Scientist: What surface does this minibinder cover on its target, the polymerase nucleotidyl transferase domain-containing protein from Nitrososphaerota?

The target sequence is: MLYSINKGGIIYDELRRIFMKYELLDEIIASKLPAAGNIRYALIYGSFAKGTEREGSDVDLLIVGDVDEEALLKSISEAQGRIGREINYILWSEKEFLDKVRKRIPLLNDISKTPVIMMIGDENEFKRTIKQKASREVPV

The starting binder is: HLSPEEERERRETLNIIIAILKIFLEEYKERLKQAEEELAKVPDPNSERGEKLKLKIGIDQRAIKFAKSLIEWNKEGLQ

Computed backbone of the complex, before any changes:
Amino acid sequence: MLYSINKGGIIYDELRRIFMKYELLDEIIASKLPAAGNIRYALIYGSFAKGTEREGSDVDLLIVGDVDEEALLKSISEAQGRIGREINYILWSEKEFLDKVRKRIPLLNDISKTPVIMMIGDENEFKRTIKQKASREVPV
Amino acid sequence: HLSPEEERERRETLNIIIAILKIFLEEYKERLKQAEEELAKVPDPNSERGEKLKLKIGIDQRAIKFAKSLIEWNKEGLQ
């Protein structure tokens, strides 16, 4: 007993780190990035948002809007430094987002079915848009 | 194709995750309540302090939604 790894303690620490990193990302993105443009949606997806993040795993970020990409890169760089993880981001205009929805790209299908962390924008509206605009064809 | 032992461990892990997430959920609910009470004490909610509290409230509200989403996700894994 005394020499066993505490599984509950390991899981607790992993989940605590995920939530602490989320809070830092939300503070930076929600408070700073809107000054760089008009953001329709900003969300975290992938293993981080599913709570399955592993030590050293990247953070996956999707931003939909009209934002200065140089300002975005500055905010991303700051966030990476504070959370100690690489952030992979995708920046789409609203037009590009709607085009990707119509094309039923696999990324959006996965996002519609899994947990996300919606930092800017309404999650229900976002997921409804993906499902409604994609309802007529199955691209794969 | 999990063995009986592997399935038991899988379910145990999911239950541990859910239990921890419920603890976090209650922590964020308490943080939210405290931030809302502090905001009510600020004479001008549009002051710098009022705006910081509104930001904290937003973060806590979204963290509550995140924790609830993860609880539901892991509960589906038990079905």
């Amino acid at each position: 007993m005394l020499y066993s790894i505490n599984k509950g303690g390991i899981i607790y620490d992993e989940l605590r780190r995920i939530f602490m990193k989320y809070e830092l990302l939300d503070e930076i993105i929600a408070s700073k990035l809107p000054a760089a443009g008009n953001i329709r949606y900003a969300l975290i997806y992938g293993s981080f948002a599913k709570g399955t993040e592993r030590e050293g795993s990247d953070v996956d970020l999707l931003i939909v809007g009209d934002v200065d990409e140089e300002a975005l890169l500055k905010s991303i760089s700051e966030a990476q430094g504070r959370i100690g993880r690489e952030i992979n981001y995708i920046l789409w205009s609203e037009k590009e987002f709607l085009d990707k929805v119509r094309k039923r790209i696999p990324l959006l299908n996965d996002i519609s079915k899994t947990p996300v962390i919606m930092m800017i924008g309404d999650e229900n509206e976002f997921k409804r848009t993906i499902k409604q605009k994609a309802s007529r064809e199955v691209p794969v | 194709h999990l063995s009986p032992e592997e399935e038991r461990e899988r379910r145990e892990t999911l239950n541990i995750i859910i239990a921890i997430l419920k603890i976090f959920l209650e922590e964020y609910k308490e943080r939210l309540k405290q931030a809302e009470e502090e905001l009510a004490k600020v004479p001008d909610p549009n002051s710098e302090r009022g705006e910081k509290l509104k930001l904290k409230i937003g973060i806590d509200q979204r963290a509550i939604k995140f924790a609830k989403s993860l609880i539901e996700w892991n509960k589906e894994g038990l079905q």

Colleague: It covers a mostly helical face. The target's I11, L15, I18 and F19 form a hydrophobic stretch, with K7, R16, E23 and D26 supplying charges around it, and the site extends to a loop and strand around P115 and I117. Two binder helices lie across this face. All the structures and binding outcomes here are a model's predictions, and none is measured.

Scientist: True or false: Y to K at position 28 of the binder would boost its predicted affinity.

Colleague: False; predicted affinity falls sharply. Y28, on the first helix, rests against the target's F19 and E23 and hydrogen bonds to E23. With lysine, the model finds no reliable placement for the binder. A positive charge near E23 apparently cannot replace the ring, and the starting design remains the current lead.

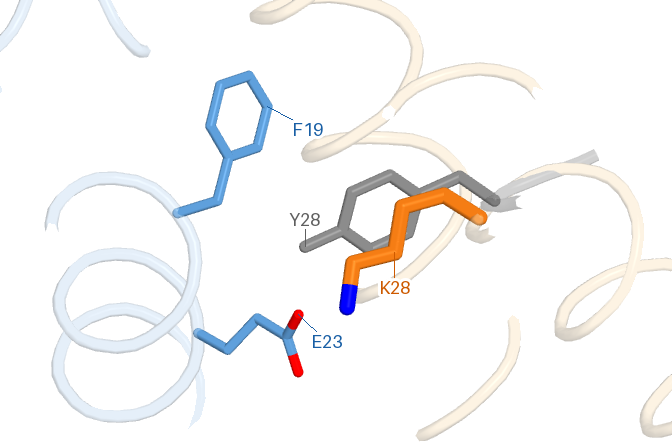
Y to K at position 28, overlaid on the earlier pose, with the old side chain in gray, the new one in orange and target F19 and E23 in blue. In every panel, a dashed line is a polar contact in that particular model; the text goes by what most predictions agree on, which may be fewer bonds.

Scientist: Briefly: F to A at position 66, and binding?

Colleague: It impairs predicted binding. F66, on the second helix, touches the target's I18, F19, A49 and I117, while alanine holds no consistent contact. The binder's L70 and W73 also lose contacts, so the ring may help seat that end of the helix.

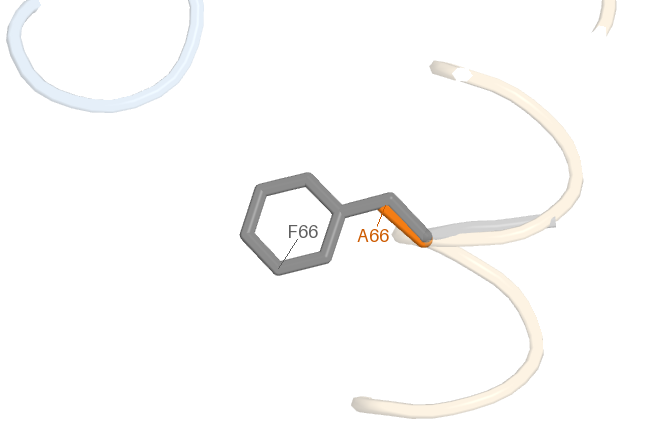
F to A at position 66, with the old binder overlaid on the new pose and no target residue near enough to draw.

Scientist: Does E to Q at position 27 leave the predicted affinity intact?

Colleague: No, computed affinity drops steeply. The binder's E27 forms a salt bridge with the target's R16. Glutamine is nearly the same shape and still hydrogen bonds to R16, which suggests that the missing negative charge is what matters.

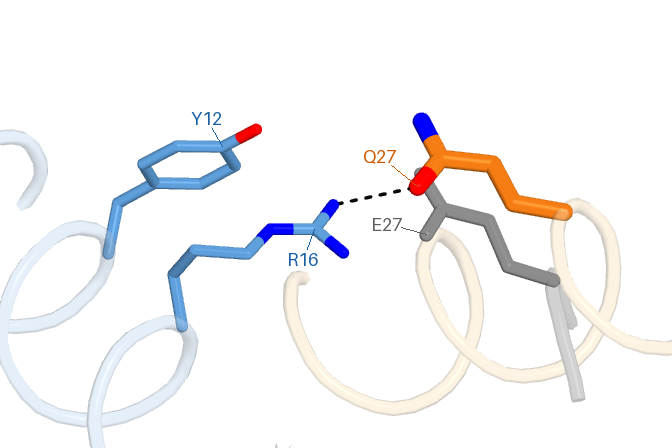
E to Q at position 27, with target Y12 and R16.

Scientist: Say we put R to A at position 62 into the binder. Gain, loss, or no real change?

Colleague: A large predicted loss. R62 pairs with the charge of the target's D26 and lies against M119, whereas alanine touches only I117. The binder shifts, and its K56 picks up a salt bridge to D26, but that does not appear to compensate.

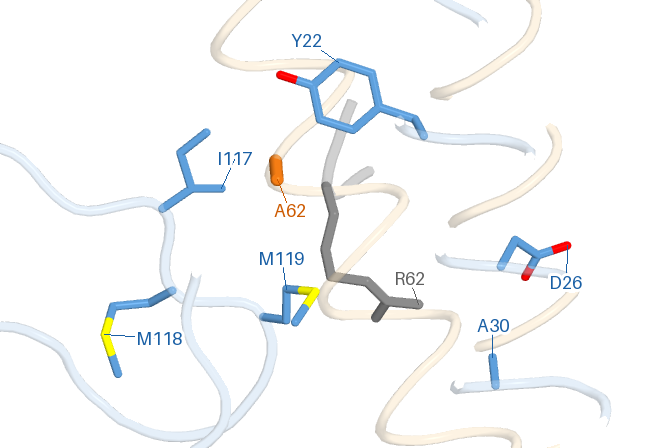
R to A at position 62, with target residues including D26, I117 and M119.

Scientist: True or false: I to Y at position 59 would raise the modelled affinity.

Colleague: False; modelled affinity goes down. Both side chains sit against the target's acidic E23, D26 and E27, and tyrosine adds no hydrogen bond there. The binder's Y28 also stops packing against E23, so the rigid ring may disturb its surroundings without offering anything in return.

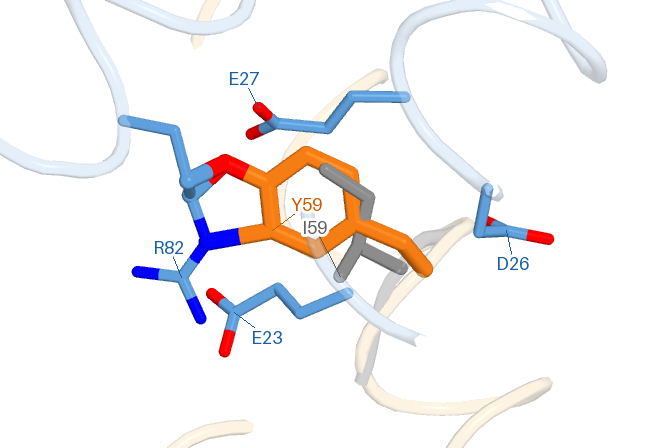
I to Y at position 59, with the old binder overlaid on the new pose, beside target E23, D26, E27 and R82.

Scientist: In brief, what does E to P at position 27 do to binding?

Colleague: It severely impairs predicted binding. Where glutamate pairs with the target's R16, this mutant has no dependable bound arrangement at all. Proline removes the charge and lacks the backbone hydrogen that a helix needs, and either could contribute.

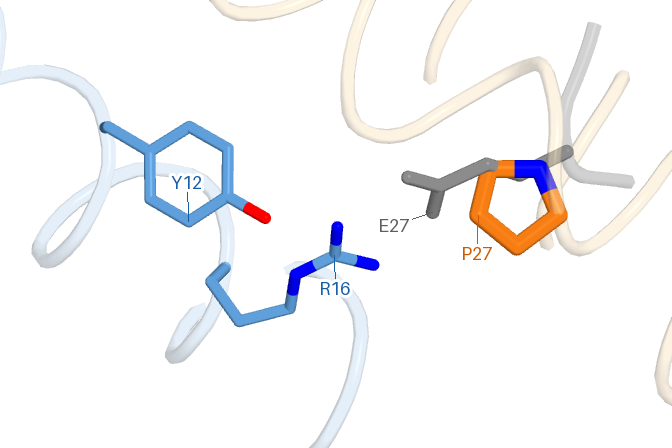
E to P at position 27, overlaid on the earlier pose, with target Y12 and R16.

Scientist: Does I to S at position 59 leave the computed affinity where it is?

Colleague: No, computed affinity actually increases. Isoleucine presses a nonpolar group against the target's E23, D26 and E27, while serine hydrogen bonds to D26. That acidic patch probably prefers a partner able to bond with its carboxylates. This mutant becomes the current lead, carrying S59 forward.

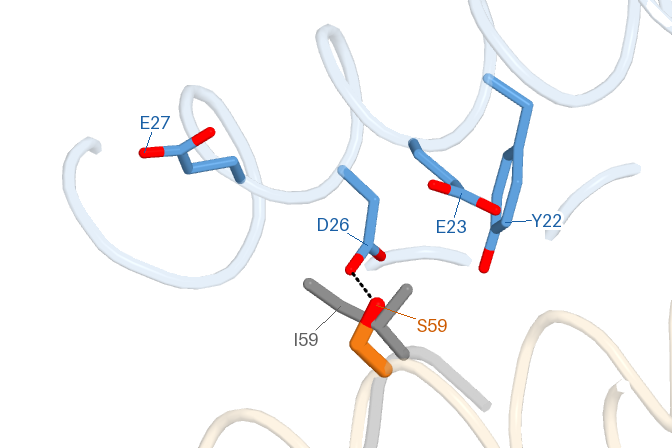
I to S at position 59, with target Y22, E23, D26 and E27.

Scientist: Suppose we introduce L to K at position 21. Gain, loss, or no real change?

Colleague: A heavy loss, as predicted binding goes. L21 nestles against the target's L15 and F19, and with lysine the model cannot settle on how the binder sits. The likely cost is burying a charge in the hydrophobic center of the interface.

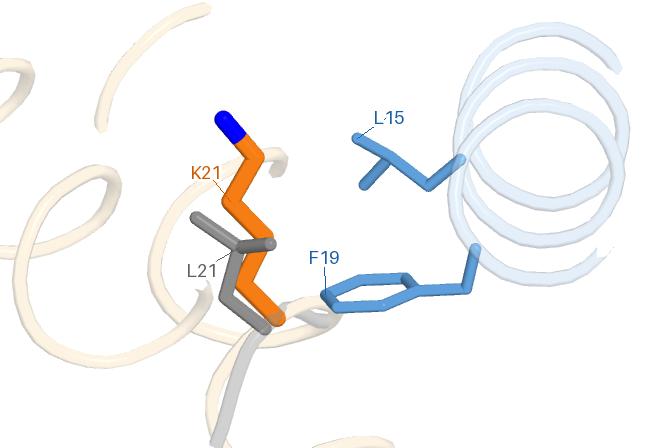
L to K at position 21, with target L15 and F19.

Scientist: True or false: E to D at position 12 would boost the expected affinity.

Colleague: False; expected affinity stays level. The binder's E12 only grazes the target's S4 and K7, and the shorter aspartate makes no lasting contact. There seems to be little to lose, and the current lead keeps E12.

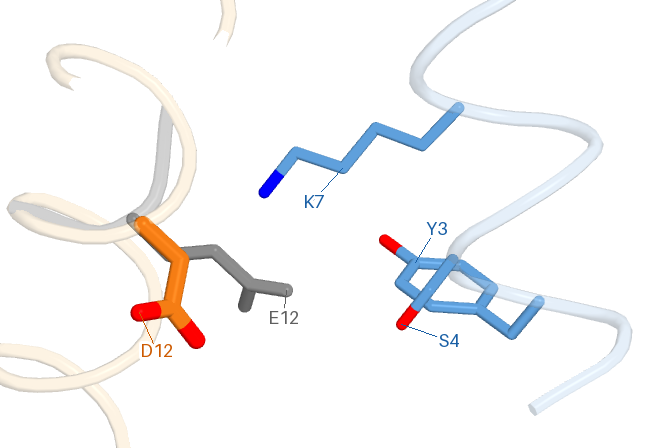
E to D at position 12, with target Y3, S4 and K7.

Scientist: Briefly: F to Y at position 66, and binding?

Colleague: It improves predicted binding. The ring stays against the target's F19, A49 and I117, gives up I18 and Y22, and adds a hydrogen bond to the backbone of A49. That bond plausibly explains the gain, although the salt bridge to the target's K7 also passes from the binder's E9 to E12. The current lead now carries S59 and Y66.

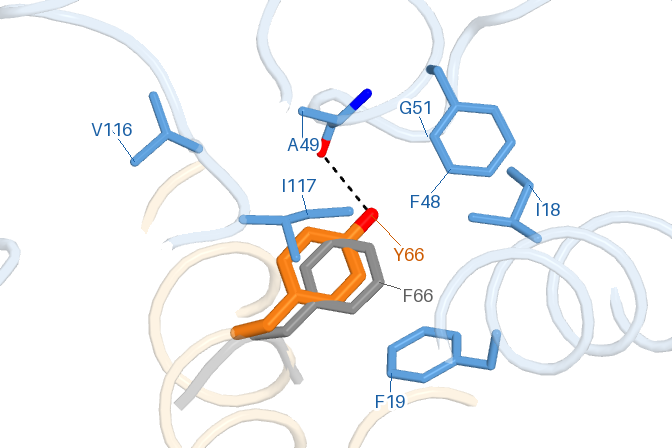
F to Y at position 66, with target residues including I18, F19, A49 and I117.

Scientist: Does S to K at position 59 leave the modelled affinity intact?

Colleague: Yes, modelled affinity is intact. Lysine keeps a backbone hydrogen bond to the target's Y22 and trades serine's bond to D26 for salt bridges with the target's E23 and E27. Elsewhere, the binder's E12 loses its bridge to K7. Since a long side chain does as well as a short one, polar pairing seems more important here than size. S59 stays.

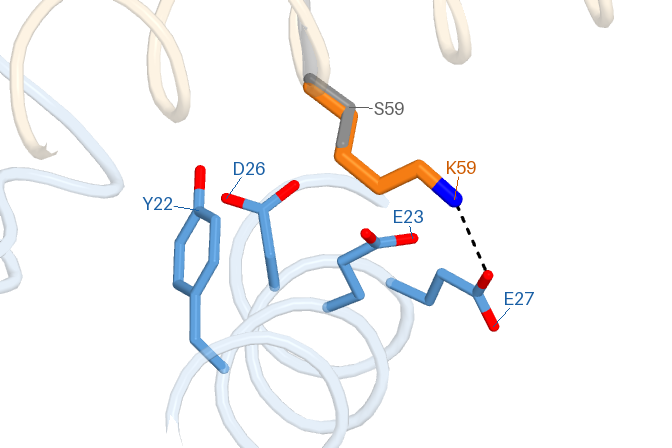
S to K at position 59, with target Y22, E23, D26 and E27.

Scientist: Say we make the change R to K at position 31. Gain, loss, or neither?

Colleague: No real change is predicted. R31 forms a salt bridge with the target's E23, which lysine only brushes. That bridge appears dispensable, at least while the positive charge remains. The current lead keeps R31.

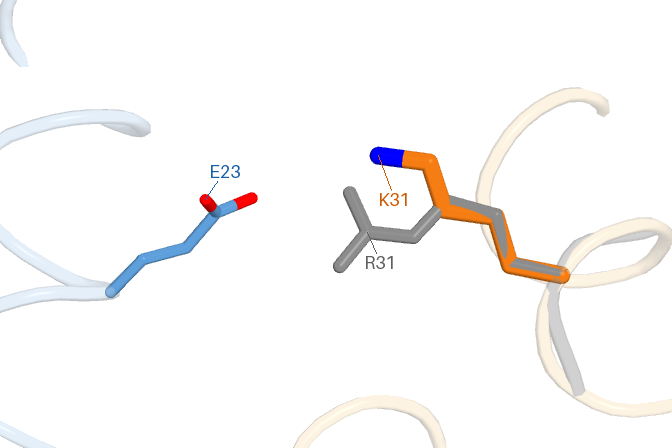
R to K at position 31, with target E23.

Scientist: True or false: E to D at position 27 would increase the predicted affinity.

Colleague: False; predicted affinity holds about level, so the binder keeps E27. Aspartate scarcely reaches the target's R16, yet losing the close salt bridge is tolerated. Taken with the glutamine mutant, this suggests that a negative charge nearby counts for more than direct contact.

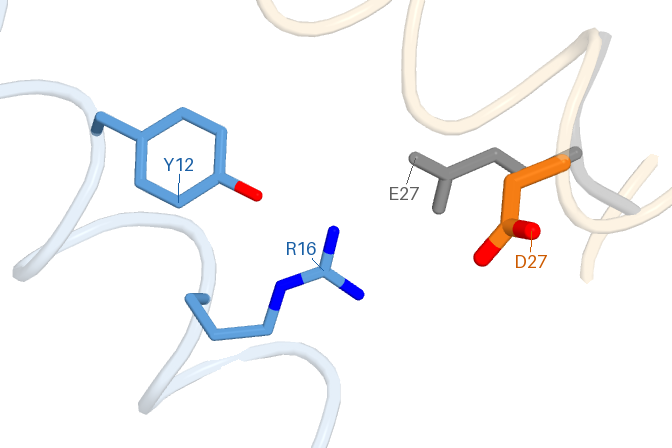
E to D at position 27, with target Y12 and R16.

Scientist: In short, how does L to F at position 55 affect binding?

Colleague: It has no real effect in the model. Leucine touches the target's S31, and phenylalanine spreads over the target's E27 and A30 as well. Covering more of this edge seems to earn nothing, and L55 stays.

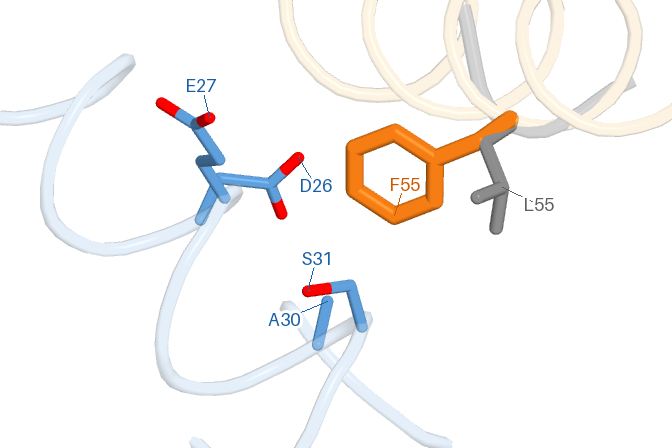
L to F at position 55, with target D26, E27, A30 and S31.

Scientist: Does Y to W at position 66 leave the computed affinity unchanged?

Colleague: No, computed affinity rises. Tryptophan keeps the contacts with the target's F19, A49 and I117, including the hydrogen bond to A49's backbone, and also reaches I18 and Y22. Its indole seems to combine broad packing with a hydrogen bond donor. Meanwhile, the binder's E9 regains its bridge to the target's K7, and its L21 loses touch with L15. The current lead now has S59 and W66.

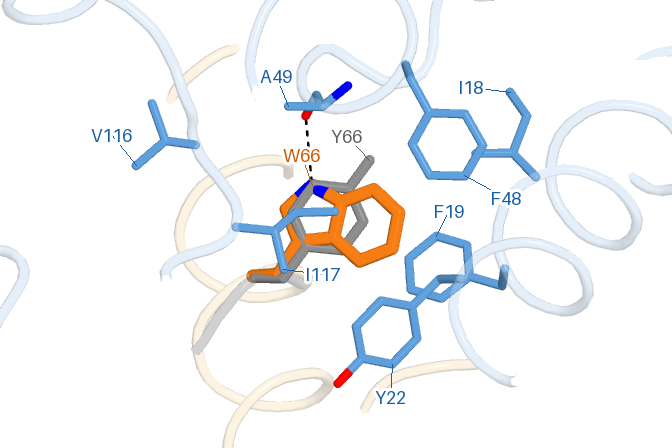
Y to W at position 66, with target residues including I18, F19, Y22, A49 and I117.

Scientist: Suppose we introduce W to N at position 66. Gain, loss, or no real change?

Colleague: A large loss in predicted binding. Of tryptophan's target partners, asparagine retains only I117. The binder's S59 also loses its backbone hydrogen bond to the target's Y22, though L21 recovers its contact with L15. A donor without a broad ring appears insufficient for this pocket, so W66 stays.

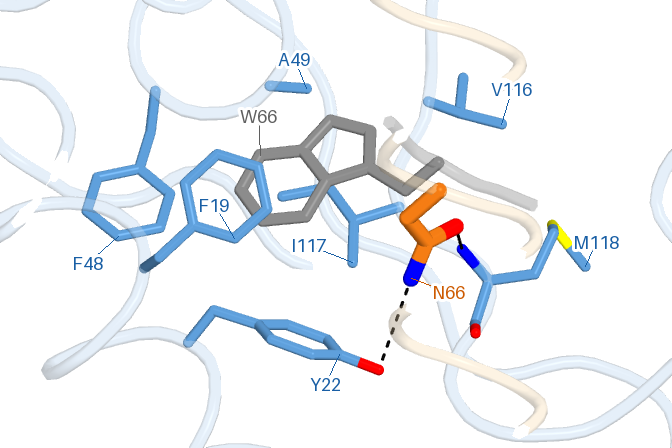
W to N at position 66, with target residues including F19, Y22, A49 and I117.

Scientist: True or false: with W66 in place, R to K at position 31 would boost the expected affinity.

Colleague: False; expected affinity again stays level. This time lysine preserves the salt bridge to the target's E23 and avoids arginine's close approach to the positive R16. Easing that possible repulsion brings no evident benefit, and R31 remains.

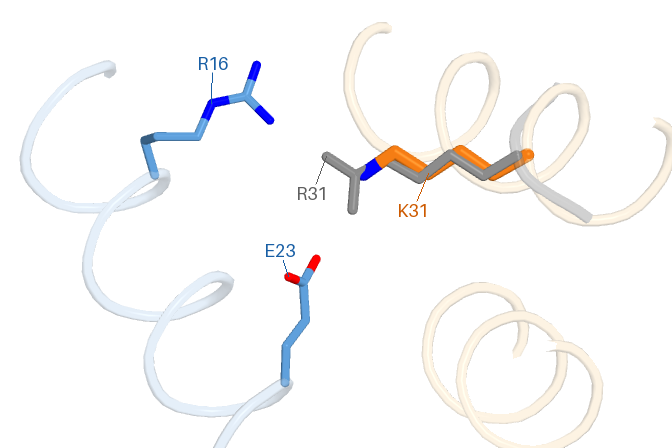
R to K at position 31, with target R16 and E23.

Scientist: Briefly: W to Y at position 73, and binding?

Colleague: No appreciable effect is predicted. Either ring lies against the target's loop residues T114 and P115, and the binder's L21 regains contact with L15. The smaller aromatic seems sufficient for this loop, but the current lead keeps W73.

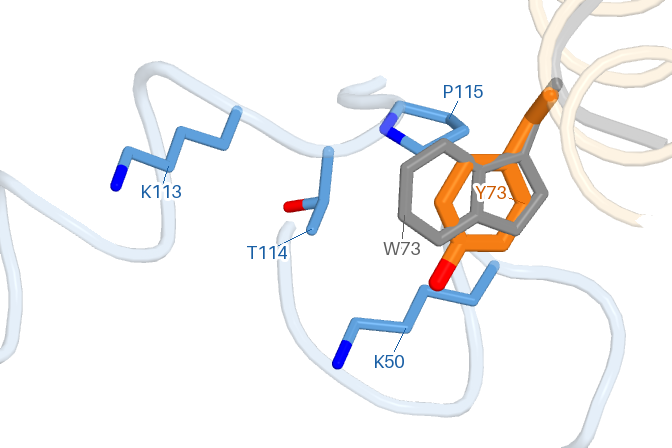
W to Y at position 73, with target K50, K113, T114 and P115.

Scientist: Does R to W at position 62 leave the modelled affinity intact?

Colleague: No, modelled affinity drops a long way. Tryptophan leans on the target's Y22 and M118, giving up the salt bridge to D26 and the contact with M119. The binder's E9 also loses its bridge to K7. Small and large neutral replacements both fare badly, which points to arginine's charge pairing as the important feature.

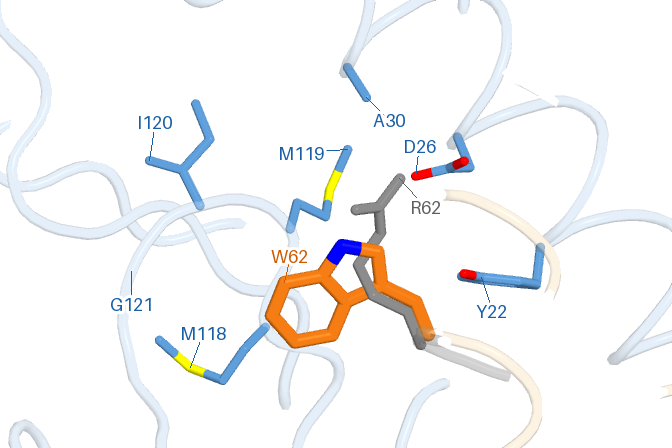
R to W at position 62, with target residues including Y22, D26, M118 and M119.

Scientist: Which design comes out best overall?

Colleague: The one with I to S at position 59 and F to W at position 66, the latter reached by way of tyrosine. Its predicted binding is far better than the starting binder's, and the model is confident about its interface.

Its sequence is: HLSPEEERERRETLNIIIAILKIFLEEYKERLKQAEEELAKVPDPNSERGEKLKLKIGSDQRAIKWAKSLIEWNKEGLQ

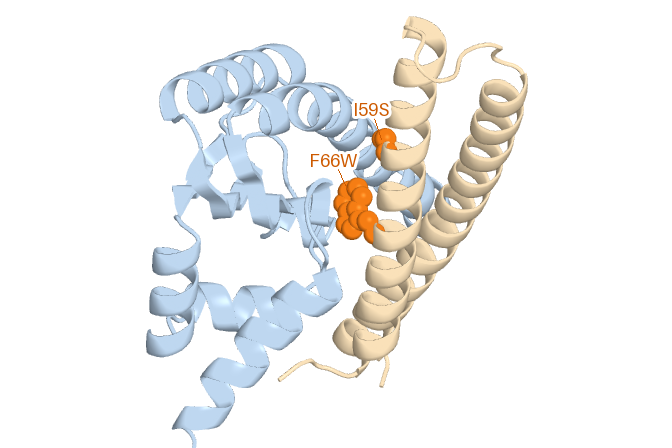
The whole final complex, with the target in pale blue, the binder in pale orange and the side chains that differ from the start as orange spheres.

Scientist: So what does this target want from a binder?

Colleague: The predictions favor a hydrophobic center with matched charges around it. At binder position 66, they favor a large aromatic that fills the space by the target's I18, F19, Y22 and I117 and hydrogen bonds to the backbone of A49. They also favor keeping the binder's L21 and Y28 against F19. The binder's I16, I20, F24 and L70 add further packing, though no mutant tests them.

Around that center, the model prefers a negative charge at binder position 27, near the target's R16, and arginine at 62, facing D26. At 59, it prefers a polar side chain that bonds with the acidic patch, as serine and lysine do. Binder positions 12, 31, 55 and 73 tolerate similar side chains without a predicted gain.

The predictions argue against lysine at 21 or 28, glutamine or proline at 27, a neutral replacement at 62, a bulky ring at 59, and a small side chain at 66.